# Side-chain swaps in a minibinder against a peptidase M23 domain-containing protein

The target is a peptidase M23 domain-containing protein from the Parcubacteria group.

Target sequence: MKSFLLKLYQRRLLPMDELIKVADDPIWDNKKSQNIYSFPLLSDRDWLAVGKKIARGISADQIYRVGNFLTAVSPQSHIGPYKHAIDFLVPDGTKILAAADGKVVEFCECHSVWGDDEKFRDKLNFITLEHANGEYSQCCHLAWRSVSDLGLQKGDKVLAGQQIGIVGKTGWTDREHLHFLVFRIDKLIGNPFPFYSVQIRFK

Starting binder sequence: MTFEEKKKELPEDLLSEISQDLEDNEAAKDRHIKAIEENPELSEEEKQRKISNVEMVFVFYNQVIKDFVDELLEIQKKMREKQ

Backbone model:
Amino acid sequence: MKSFLLKLYQRRLLPMDELIKVADDPIWDNKKSQNIYSFPLLSDRDWLAVGKKIARGISADQIYRVGNFLTAVSPQSHIGPYKHAIDFLVPDGTKILAAADGKVVEFCECHSVWGDDEKFRDKLNFITLEHANGEYSQCCHLAWRSVSDLGLQKGDKVLAGQQIGIVGKTGWTDREHLHFLVFRIDKLIGNPFPFYSVQIRFK
Amino acid sequence: MTFEEKKKELPEDLLSEISQDLEDNEAAKDRHIKAIEENPELSEEEKQRKISNVEMVFVFYNQVIKDFVDELLEIQKKMREKQ
Repeated sequence: MKSFLLKLYQRRLLPMDELIKVADDPIWDNKKSQNIYSFPLLSDRDWLAVGKKIARGISADQIYRVGNFLTAVSPQSHIGPYKHAIDFLVPDGTKILAAADGKVVEFCECHSVWGDDEKFRDKLNFITLEHANGEYSQCCHLAWRSVSDLGLQKGDKVLAGQQIGIVGKTGWTDREHLHFLVFRIDKLIGNPFPFYSVQIRFK
Repeated sequence: MTFEEKKKELPEDLLSEISQDLEDNEAAKDRHIKAIEENPELSEEEKQRKISNVEMVFVFYNQVIKDFVDELLEIQKKMREKQ
């Protein structure tokens, strides 16, 4: 019995030295989404002006526009399988929308604290949707209870543009934003990470 | 249950292996960061990016270990329920 569980454990991952090499590999640069996504935010106000207020203190070369929104580069966290994550600079209270038709597969909404310190990493609220073509989207830094207050639960189907949460500073962060990621699950031998983010094609 | 409490539910040989892996991961993190800091061919910006990469892999790996401990506890529970 002892050797069975230990053998399962020993087959899980490559050594960290190898994961560091893979995380720095430029292969991540070449993956685009198969689906075309709506923005996970309404385009209903001057979001560039709002984003500029949030962006104070960020170097101009780390800010870029995606659609009608300002976004920030996060070179310390948008690496390896997270390389194509987007930080939309939008305030707490902003509605989060499903970027495509999908199904709620997981969410956490029980946290109400934040800080610019790694001890807050476990205090993250998020929602993950499954979409067509084996793609998933994840929205992070959700407000406390903002999913279940909409009457949503795991397994529910949602339509593109349907509200699925509210932005709220939760977890490890230093400012108001929506962290948005589209990813594919890779279960093939040779990829030490179980998933990889894709360059998101927006409508 | 906390991760420390979950580890106590596992066989002692597995607990020892997990503990060694966590120590090895931290040593690997420190070794890679030191090599980056001492590399004269990297700009300060390049050093910070590569250090952040190493730190994120360290955090990711530890989370995978924690998640796998949850899976092993579930497998152990199911094996006991088949008796």

All structures and outcomes here are computed predictions, and none has been checked by experiment.

## Glu55Lys

Glu55, on the binder's third helix, has no steady contact with the target. What happens when a swap to lysine reverses its charge?

Result: The modelled interface is essentially unchanged, and the starting binder remains the working design. Lys55 finds no steady partner either, although binder Pro11 now touches target Ser3. Charge probably matters little at a position so detached from the target.

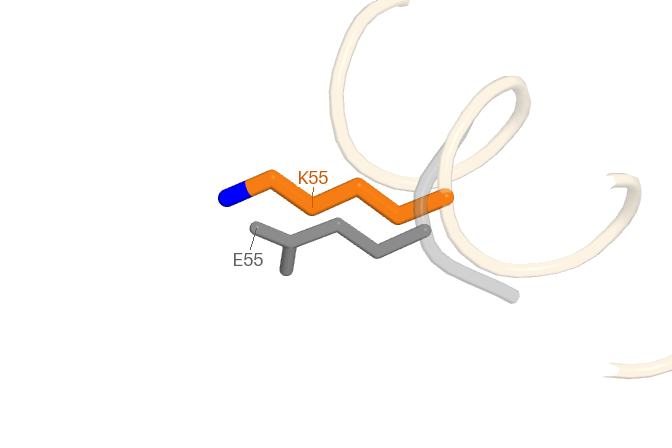
Glu55Lys, with the old side chain gray and the new one orange; target residues, blue in the close-ups, are too distant to be drawn here. In every panel, a dashed line is a polar contact in that particular model; the description keeps to bonds found in a majority of the models.

## Ile18Glu

On the second helix, binder Ile18 rests against target Tyr9. How does a negatively charged glutamate fare in its place?

Result: This is a predicted loss, and the swap is dropped. The variant cannot be placed reliably on the target, so its contacts are unknown. A plausible cause is the cost of putting a charge where a nonpolar side chain covered an aromatic ring.

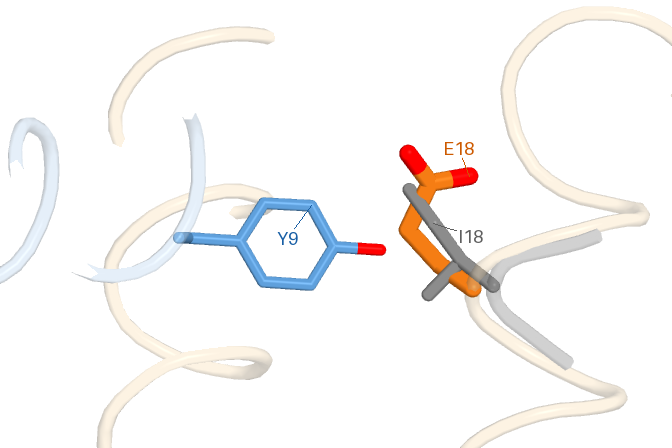
Ile18Glu beside target Tyr9.

## Pro11Val

Pro11 sits in a binder loop and touches target Leu5. What does valine do there?

Result: The modelled interface deteriorates, so proline stays. No dependable arrangement of the complex emerges. Since valine is also nonpolar, the missing ingredient may be the restraint that proline's ring puts on the loop backbone.

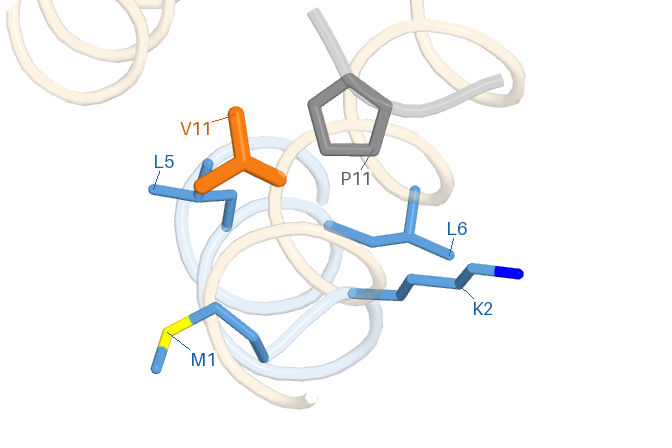
Pro11Val, with the variant laid onto the earlier design's pose, near target Met1, Lys2, Leu5 and Leu6.

## Val57Phe

Val57, on the binder's third helix, nestles against target Met16, Leu19 and Ile20. How does this hydrophobic patch respond to the larger phenylalanine?

Result: A predicted loss follows, and valine is retained. The variant's position on the target is uncertain. The ring may be too bulky for a space that a small branched side chain already fills.

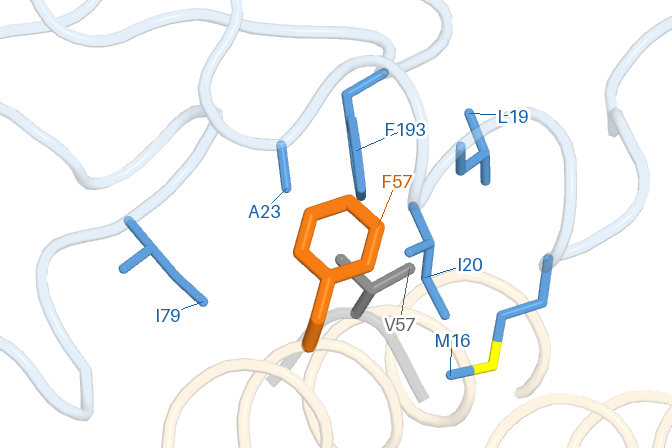
Val57Phe among target Met16, Leu19, Ile20, Ala23, Ile79 and Phe193.

## Tyr61Ile

One turn along the same helix, binder Tyr61 contacts target Leu13, Met16 and Leu19 and hydrogen bonds to the backbone of target Leu14. What comes of swapping it for isoleucine?

Result: The prediction is about level, and the working design keeps tyrosine. Ile61 holds on to target Met16 and Leu19 but gives up Leu13 and the hydrogen bond, while binder Lys29 picks up Met16. The remaining nonpolar contact seems sufficient in this setting.

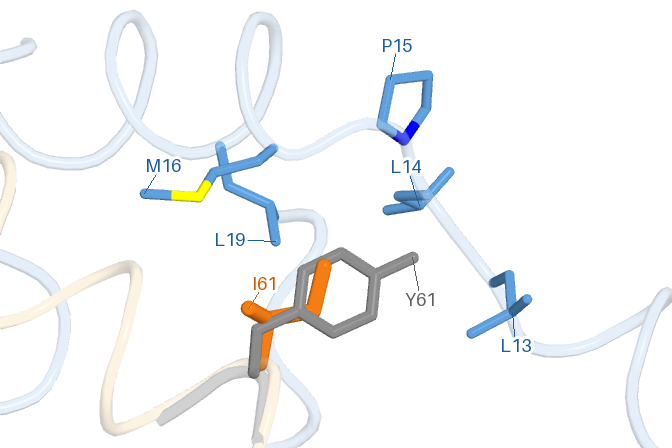
Tyr61Ile with target Leu13, Leu14, Pro15, Met16 and Leu19.

## Met79Glu

Near the end of the third helix, binder Met79 touches target Met1 and Phe4. Does it matter if this residue becomes glutamate?

Result: The modelled interface holds steady, and the swap is not carried forward. Glu79 makes no lasting contact, which suggests that methionine's contacts at the tip of the target chain contribute little.

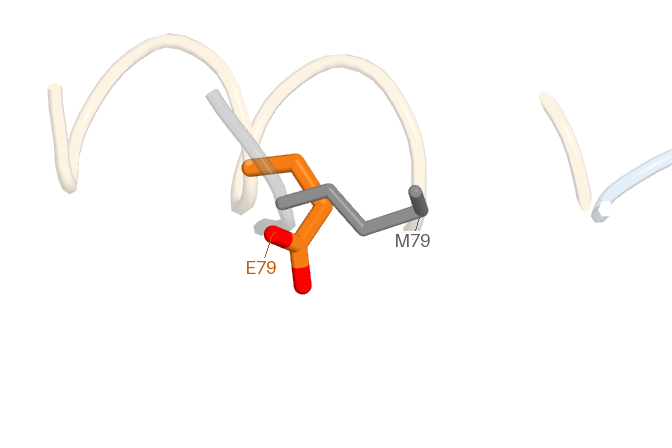
Met79Glu, with the old binder laid onto the new pose and no target residue close enough to draw.

## Asn53Leu

Asn53, on the binder's third helix, lies against target Ile79. What is the effect of leucine, similar in size but nonpolar?

Result: The predicted gain is large, and this variant becomes the working design. Leu53 keeps target Ile79 and also reaches Ala23, Asp24 and Phe193. Elsewhere, binder Glu17 gains a hydrogen bond to target Gln10, and binder Arg49 and Phe60 meet target Ile79 and Tyr82, respectively. Binder Ala28 leaves target Met16, and binder Val57 leaves target Leu19. Leucine probably suits this largely hydrophobic junction between a target helix and loops, where an amide would shed water for little return.

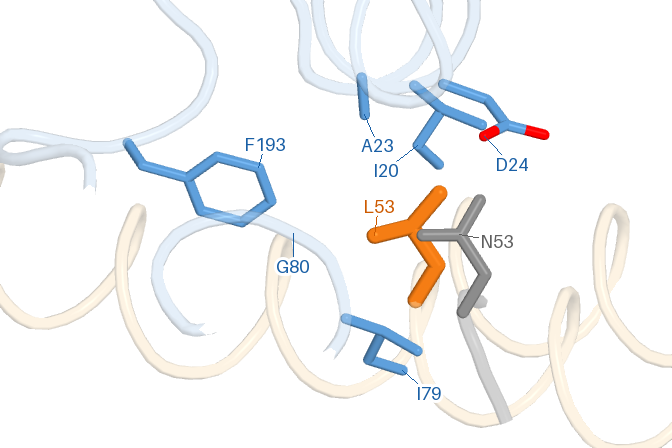
Asn53Leu among target Ile20, Ala23, Asp24, Ile79, Gly80 and Phe193.

## Phe58Leu

Binder Phe58, also on the third helix, leans on target Met16. What changes when leucine replaces the aromatic residue?

Result: Little changes in the prediction, so phenylalanine stays. Leu58 still touches Met16, while binder Met56 gains target Pro81 and binder Val57 regains target Leu19. Either hydrophobic side chain appears adequate.

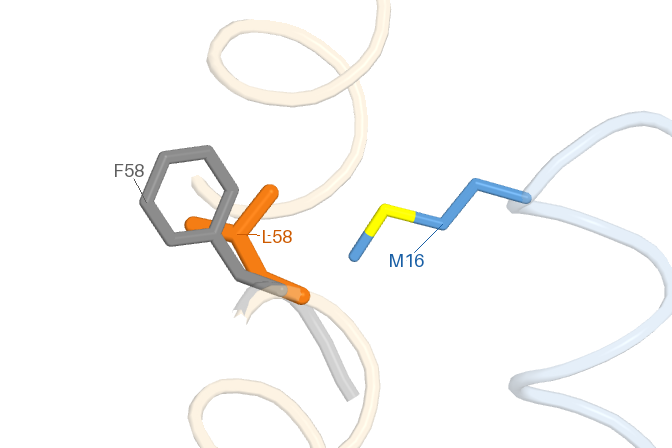
Phe58Leu next to target Met16.

## His32Val

From the second helix, binder His32 hydrogen bonds to target Asp17 and touches target Ile20. How does a variant with valine compare?

Result: The modelled interface deteriorates sharply, and the swap is discarded. The complex is too uncertain for its contacts to be read. Valine is shorter and its side chain cannot hydrogen bond, so losing the link to Asp17 is a likely contributor.

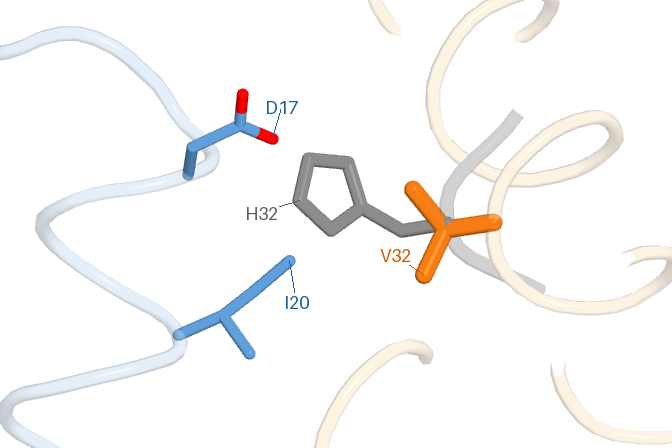
His32Val with target Asp17 and Ile20.

## Ser52Tyr

In the working design, Ser52 on the third helix only grazes target Gln76 and Ile79. What does the much larger tyrosine bring?

Result: There is no clear predicted change, and serine remains. Tyr52 lies against target Ser77 and Ile79, and binder Met56 reaches target Pro81, but binder Arg49 loses its salt bridge to target Asp24. These changes may cancel out.

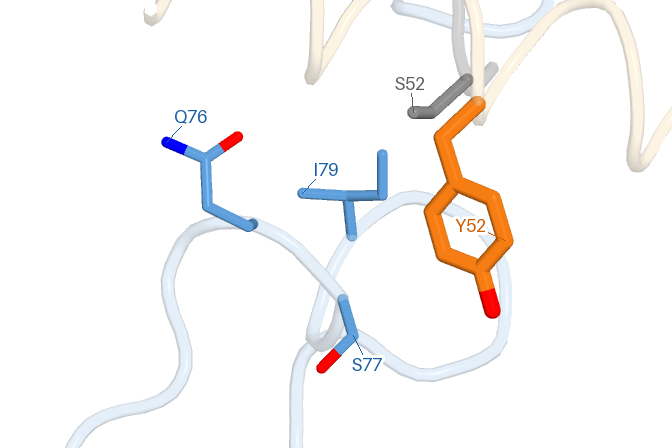
Ser52Tyr beside target Gln76, Ser77 and Ile79.

## Phe68Asp

Farther along the third helix, binder Phe68 sits against target Leu8, Tyr9 and Arg12. What happens with a small, acidic aspartate in this mix of nonpolar and basic neighbors?

Result: A large predicted loss rules the swap out. Asp68 touches target Tyr9 and forms a salt bridge with Arg11, but leaves Leu8 and Arg12. Contacts also shift elsewhere: binder Leu72 gains target Leu5, for example, while binder Leu53 loses target Phe193 and binder Glu17 loses its bond to target Gln10. The new ion pair apparently cannot replace the ring's nonpolar surface.

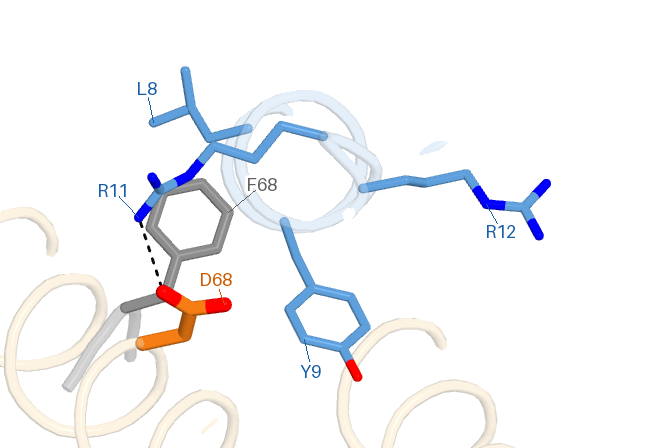
Phe68Asp with target Leu8, Tyr9, Arg11 and Arg12.

## Phe60Asp

Phe60, in the middle of the binder's third helix, meets target Tyr82, Phe193, Pro194 and Phe195. How does aspartate do at this position?

Result: The modelled interface deteriorates greatly, and phenylalanine is kept. Asp60 hydrogen bonds to target Tyr82 and forms a salt bridge with Arg121, abandoning the other rings. Among other shifts, binder Leu53 loses target Phe193 and binder Arg49 loses target Ile79. This cluster of rings probably needs a broad hydrophobic partner more than it needs polar bonds.

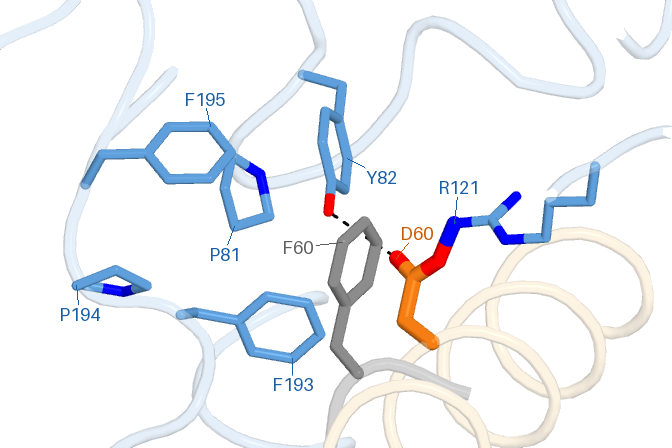
Phe60Asp among target Pro81, Tyr82, Arg121, Phe193, Pro194 and Phe195.

## Gln48Tyr

Early in the third helix, binder Gln48 just brushes target Gln76. Does tyrosine make a difference?

Result: The predicted interface is much the same, and the swap is not adopted. Tyr48 makes fuller contact with Gln76, but resting on a polar residue at the rim seems to add little.

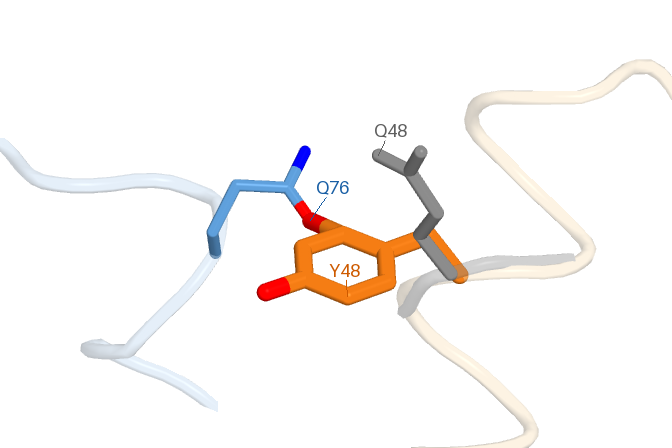
Gln48Tyr next to target Gln76.

## Tyr61Asn

Binder Tyr61 still contacts target Leu13, Met16 and Leu19 and bonds to the target's Leu14 backbone. What follows from a swap to the small, polar asparagine?

Result: The variant shows a predicted loss and is set aside. Asn61 keeps the backbone hydrogen bond but none of the nonpolar contacts. Among other rearrangements, binder Leu53 and Val57 both lose target Phe193. The hydrogen bond alone appears insufficient.

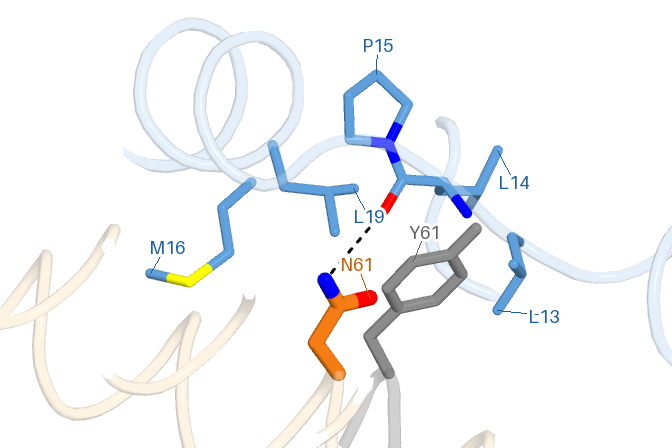
Tyr61Asn with target Leu13, Leu14, Pro15, Met16 and Leu19.

## Asp13Arg

At the start of the working design's second helix, Asp13 hydrogen bonds to the backbone and side chain of target Ser3 and touches target Leu6. What does a long, positive arginine do here?

Result: The predicted loss is large, so aspartate stays. The variant has no trustworthy placement on the target. Aspartate may cap the beginning of the target helix, where exposed backbone NH groups favor a negative hydrogen bond acceptor, a role arginine cannot fill.

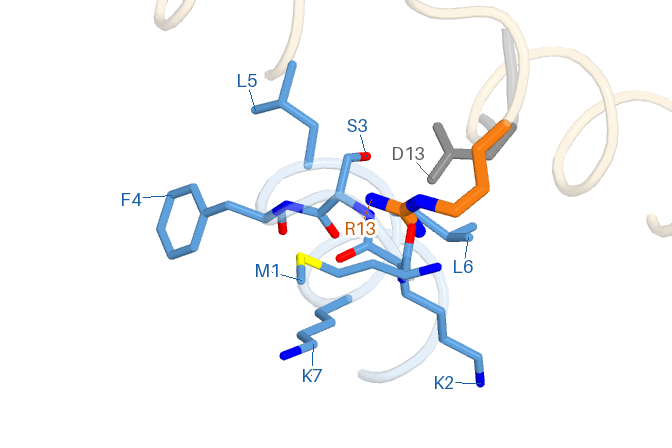
Asp13Arg, with the variant laid onto the earlier design's pose, beside target residues Met1 through Lys7.

## Tyr61Phe

Binder Tyr61 combines contact with target Leu13, Met16 and Leu19 with its bond to the target's Leu14 backbone. What if phenylalanine replaces it, removing only the hydroxyl?

Result: The modelled interface deteriorates severely, and tyrosine stays. Phe61 touches Leu13 and Leu19 but loses both Met16 and the hydrogen bond, and binder Leu53 loses target Phe193. The missing bond is unlikely to be the whole cause, since isoleucine was tolerated without it, albeit before Asn53Leu. Contact with Met16 may matter, as tyrosine and isoleucine make it while asparagine and phenylalanine do not. The contacts leave the size of this loss unexplained.

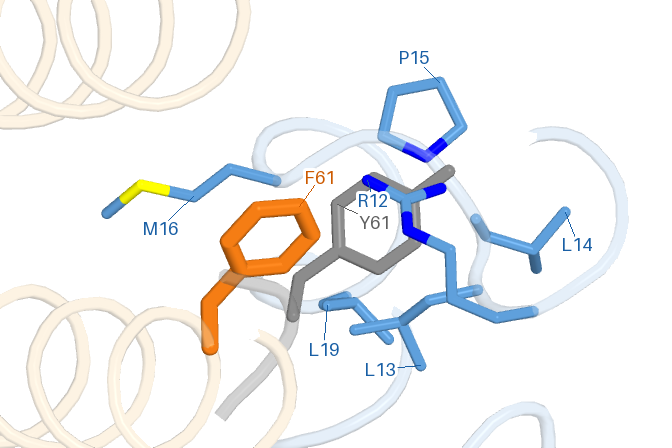
Tyr61Phe with target Arg12, Leu13, Leu14, Pro15, Met16 and Leu19.

## Val64Lys

Val64, on the binder's third helix, makes only glancing contact with target Leu13. How does the longer, positively charged lysine compare?

Result: The modelled interface improves, and Lys64 joins Leu53 in the working design. The lysine hydrogen bonds to the backbone of target Asn191. Binder Met56 gains target Pro81 and Phe193, and binder Val57 regains target Leu19, while binder Phe60 loses target Tyr82. Length probably helps, letting the side chain cross a gap that valine cannot span.

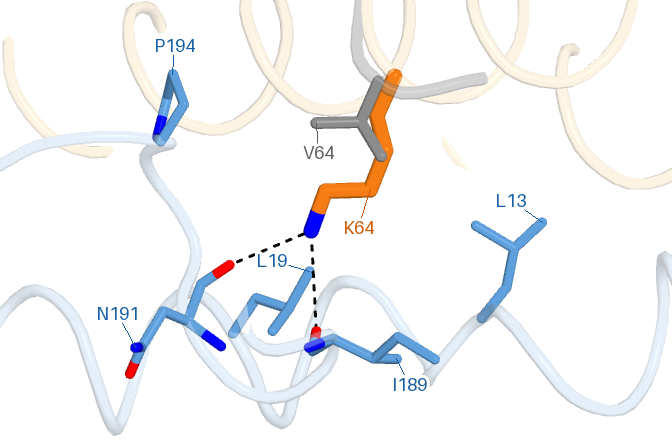
Val64Lys among target Leu13, Leu19, Ile189, Asn191 and Pro194.

## Phe68Leu

With Lys64 in place, binder Phe68 still lies against target Leu8, Tyr9 and Arg12. What is the effect of leucine, smaller but also hydrophobic?

Result: This is a predicted gain, and the swap enters the working design. Leu68 keeps target Tyr9 and Arg12 and trades Leu8 for Leu13. It may fit this part of the target more comfortably than the ring does, while supplying the nonpolar surface that aspartate lacked. Binder Lys64 loses its bond to target Asn191 and rests on target Leu13, so that bond seems dispensable.

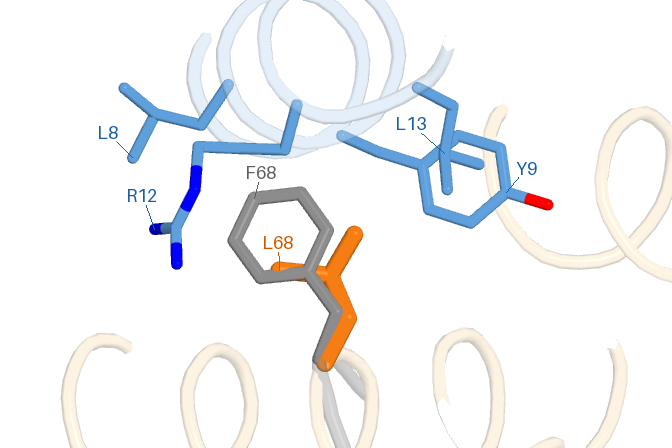
Phe68Leu with target Leu8, Tyr9, Arg12 and Leu13.

## Asn53Leu, Val64Lys and Phe68Leu together

The best design overall carries these three swaps. Its interface is confidently modelled and represents a large predicted gain over the start.

Final binder sequence: MTFEEKKKELPEDLLSEISQDLEDNEAAKDRHIKAIEENPELSEEEKQRKISLVEMVFVFYNQKIKDLVDELLEIQKKMREKQ

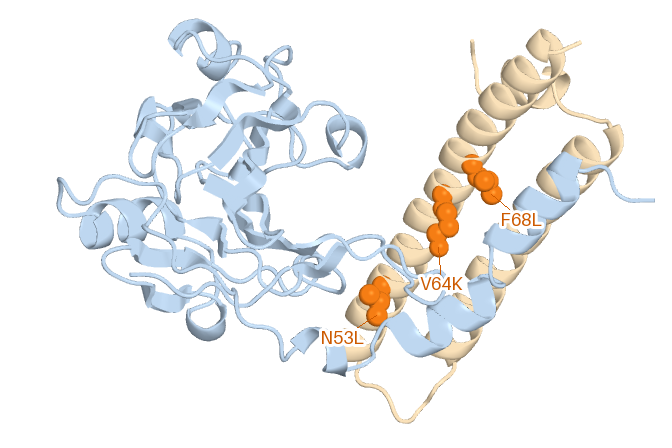
The whole final complex, with the target pale blue, the binder pale orange and the side chains changed by Asn53Leu, Val64Lys and Phe68Leu as orange spheres.

## What does this target want from a binder?

The predictions favor a well-fitted hydrophobic face along the binder's third helix. Leucine at 53 spans target Ala23, Ile79 and Phe193, a compact valine at 57 meets target Ile20, and phenylalanine at 60 covers the rings around target Phe193. At 61, tyrosine joins nonpolar contact, including target Met16, to a backbone hydrogen bond, though isoleucine does about as well in the starting design. Beside target Leu13, a long lysine is preferred to valine at 64, and leucine to phenylalanine at 68.

On the binder's second helix, they favor keeping specific polar partners: Asp13 for target Ser3, and His32 for target Asp17. Nonpolar Ile18 against target Tyr9 and Pro11 in the preceding binder loop are also worth retaining. The swaps tried at binder positions 48, 52, 55, 58 and 79 make little predicted difference.

The predictions disfavor acidic residues at binder positions 18, 60 and 68, even where a salt bridge forms. They also count against a bulky ring at 57, arginine at 13, valine at 11 or 32, and asparagine or phenylalanine at 61. On this target's nonpolar patches, a hydrophobic side chain of suitable size is expected to do more for binding than a new ion pair.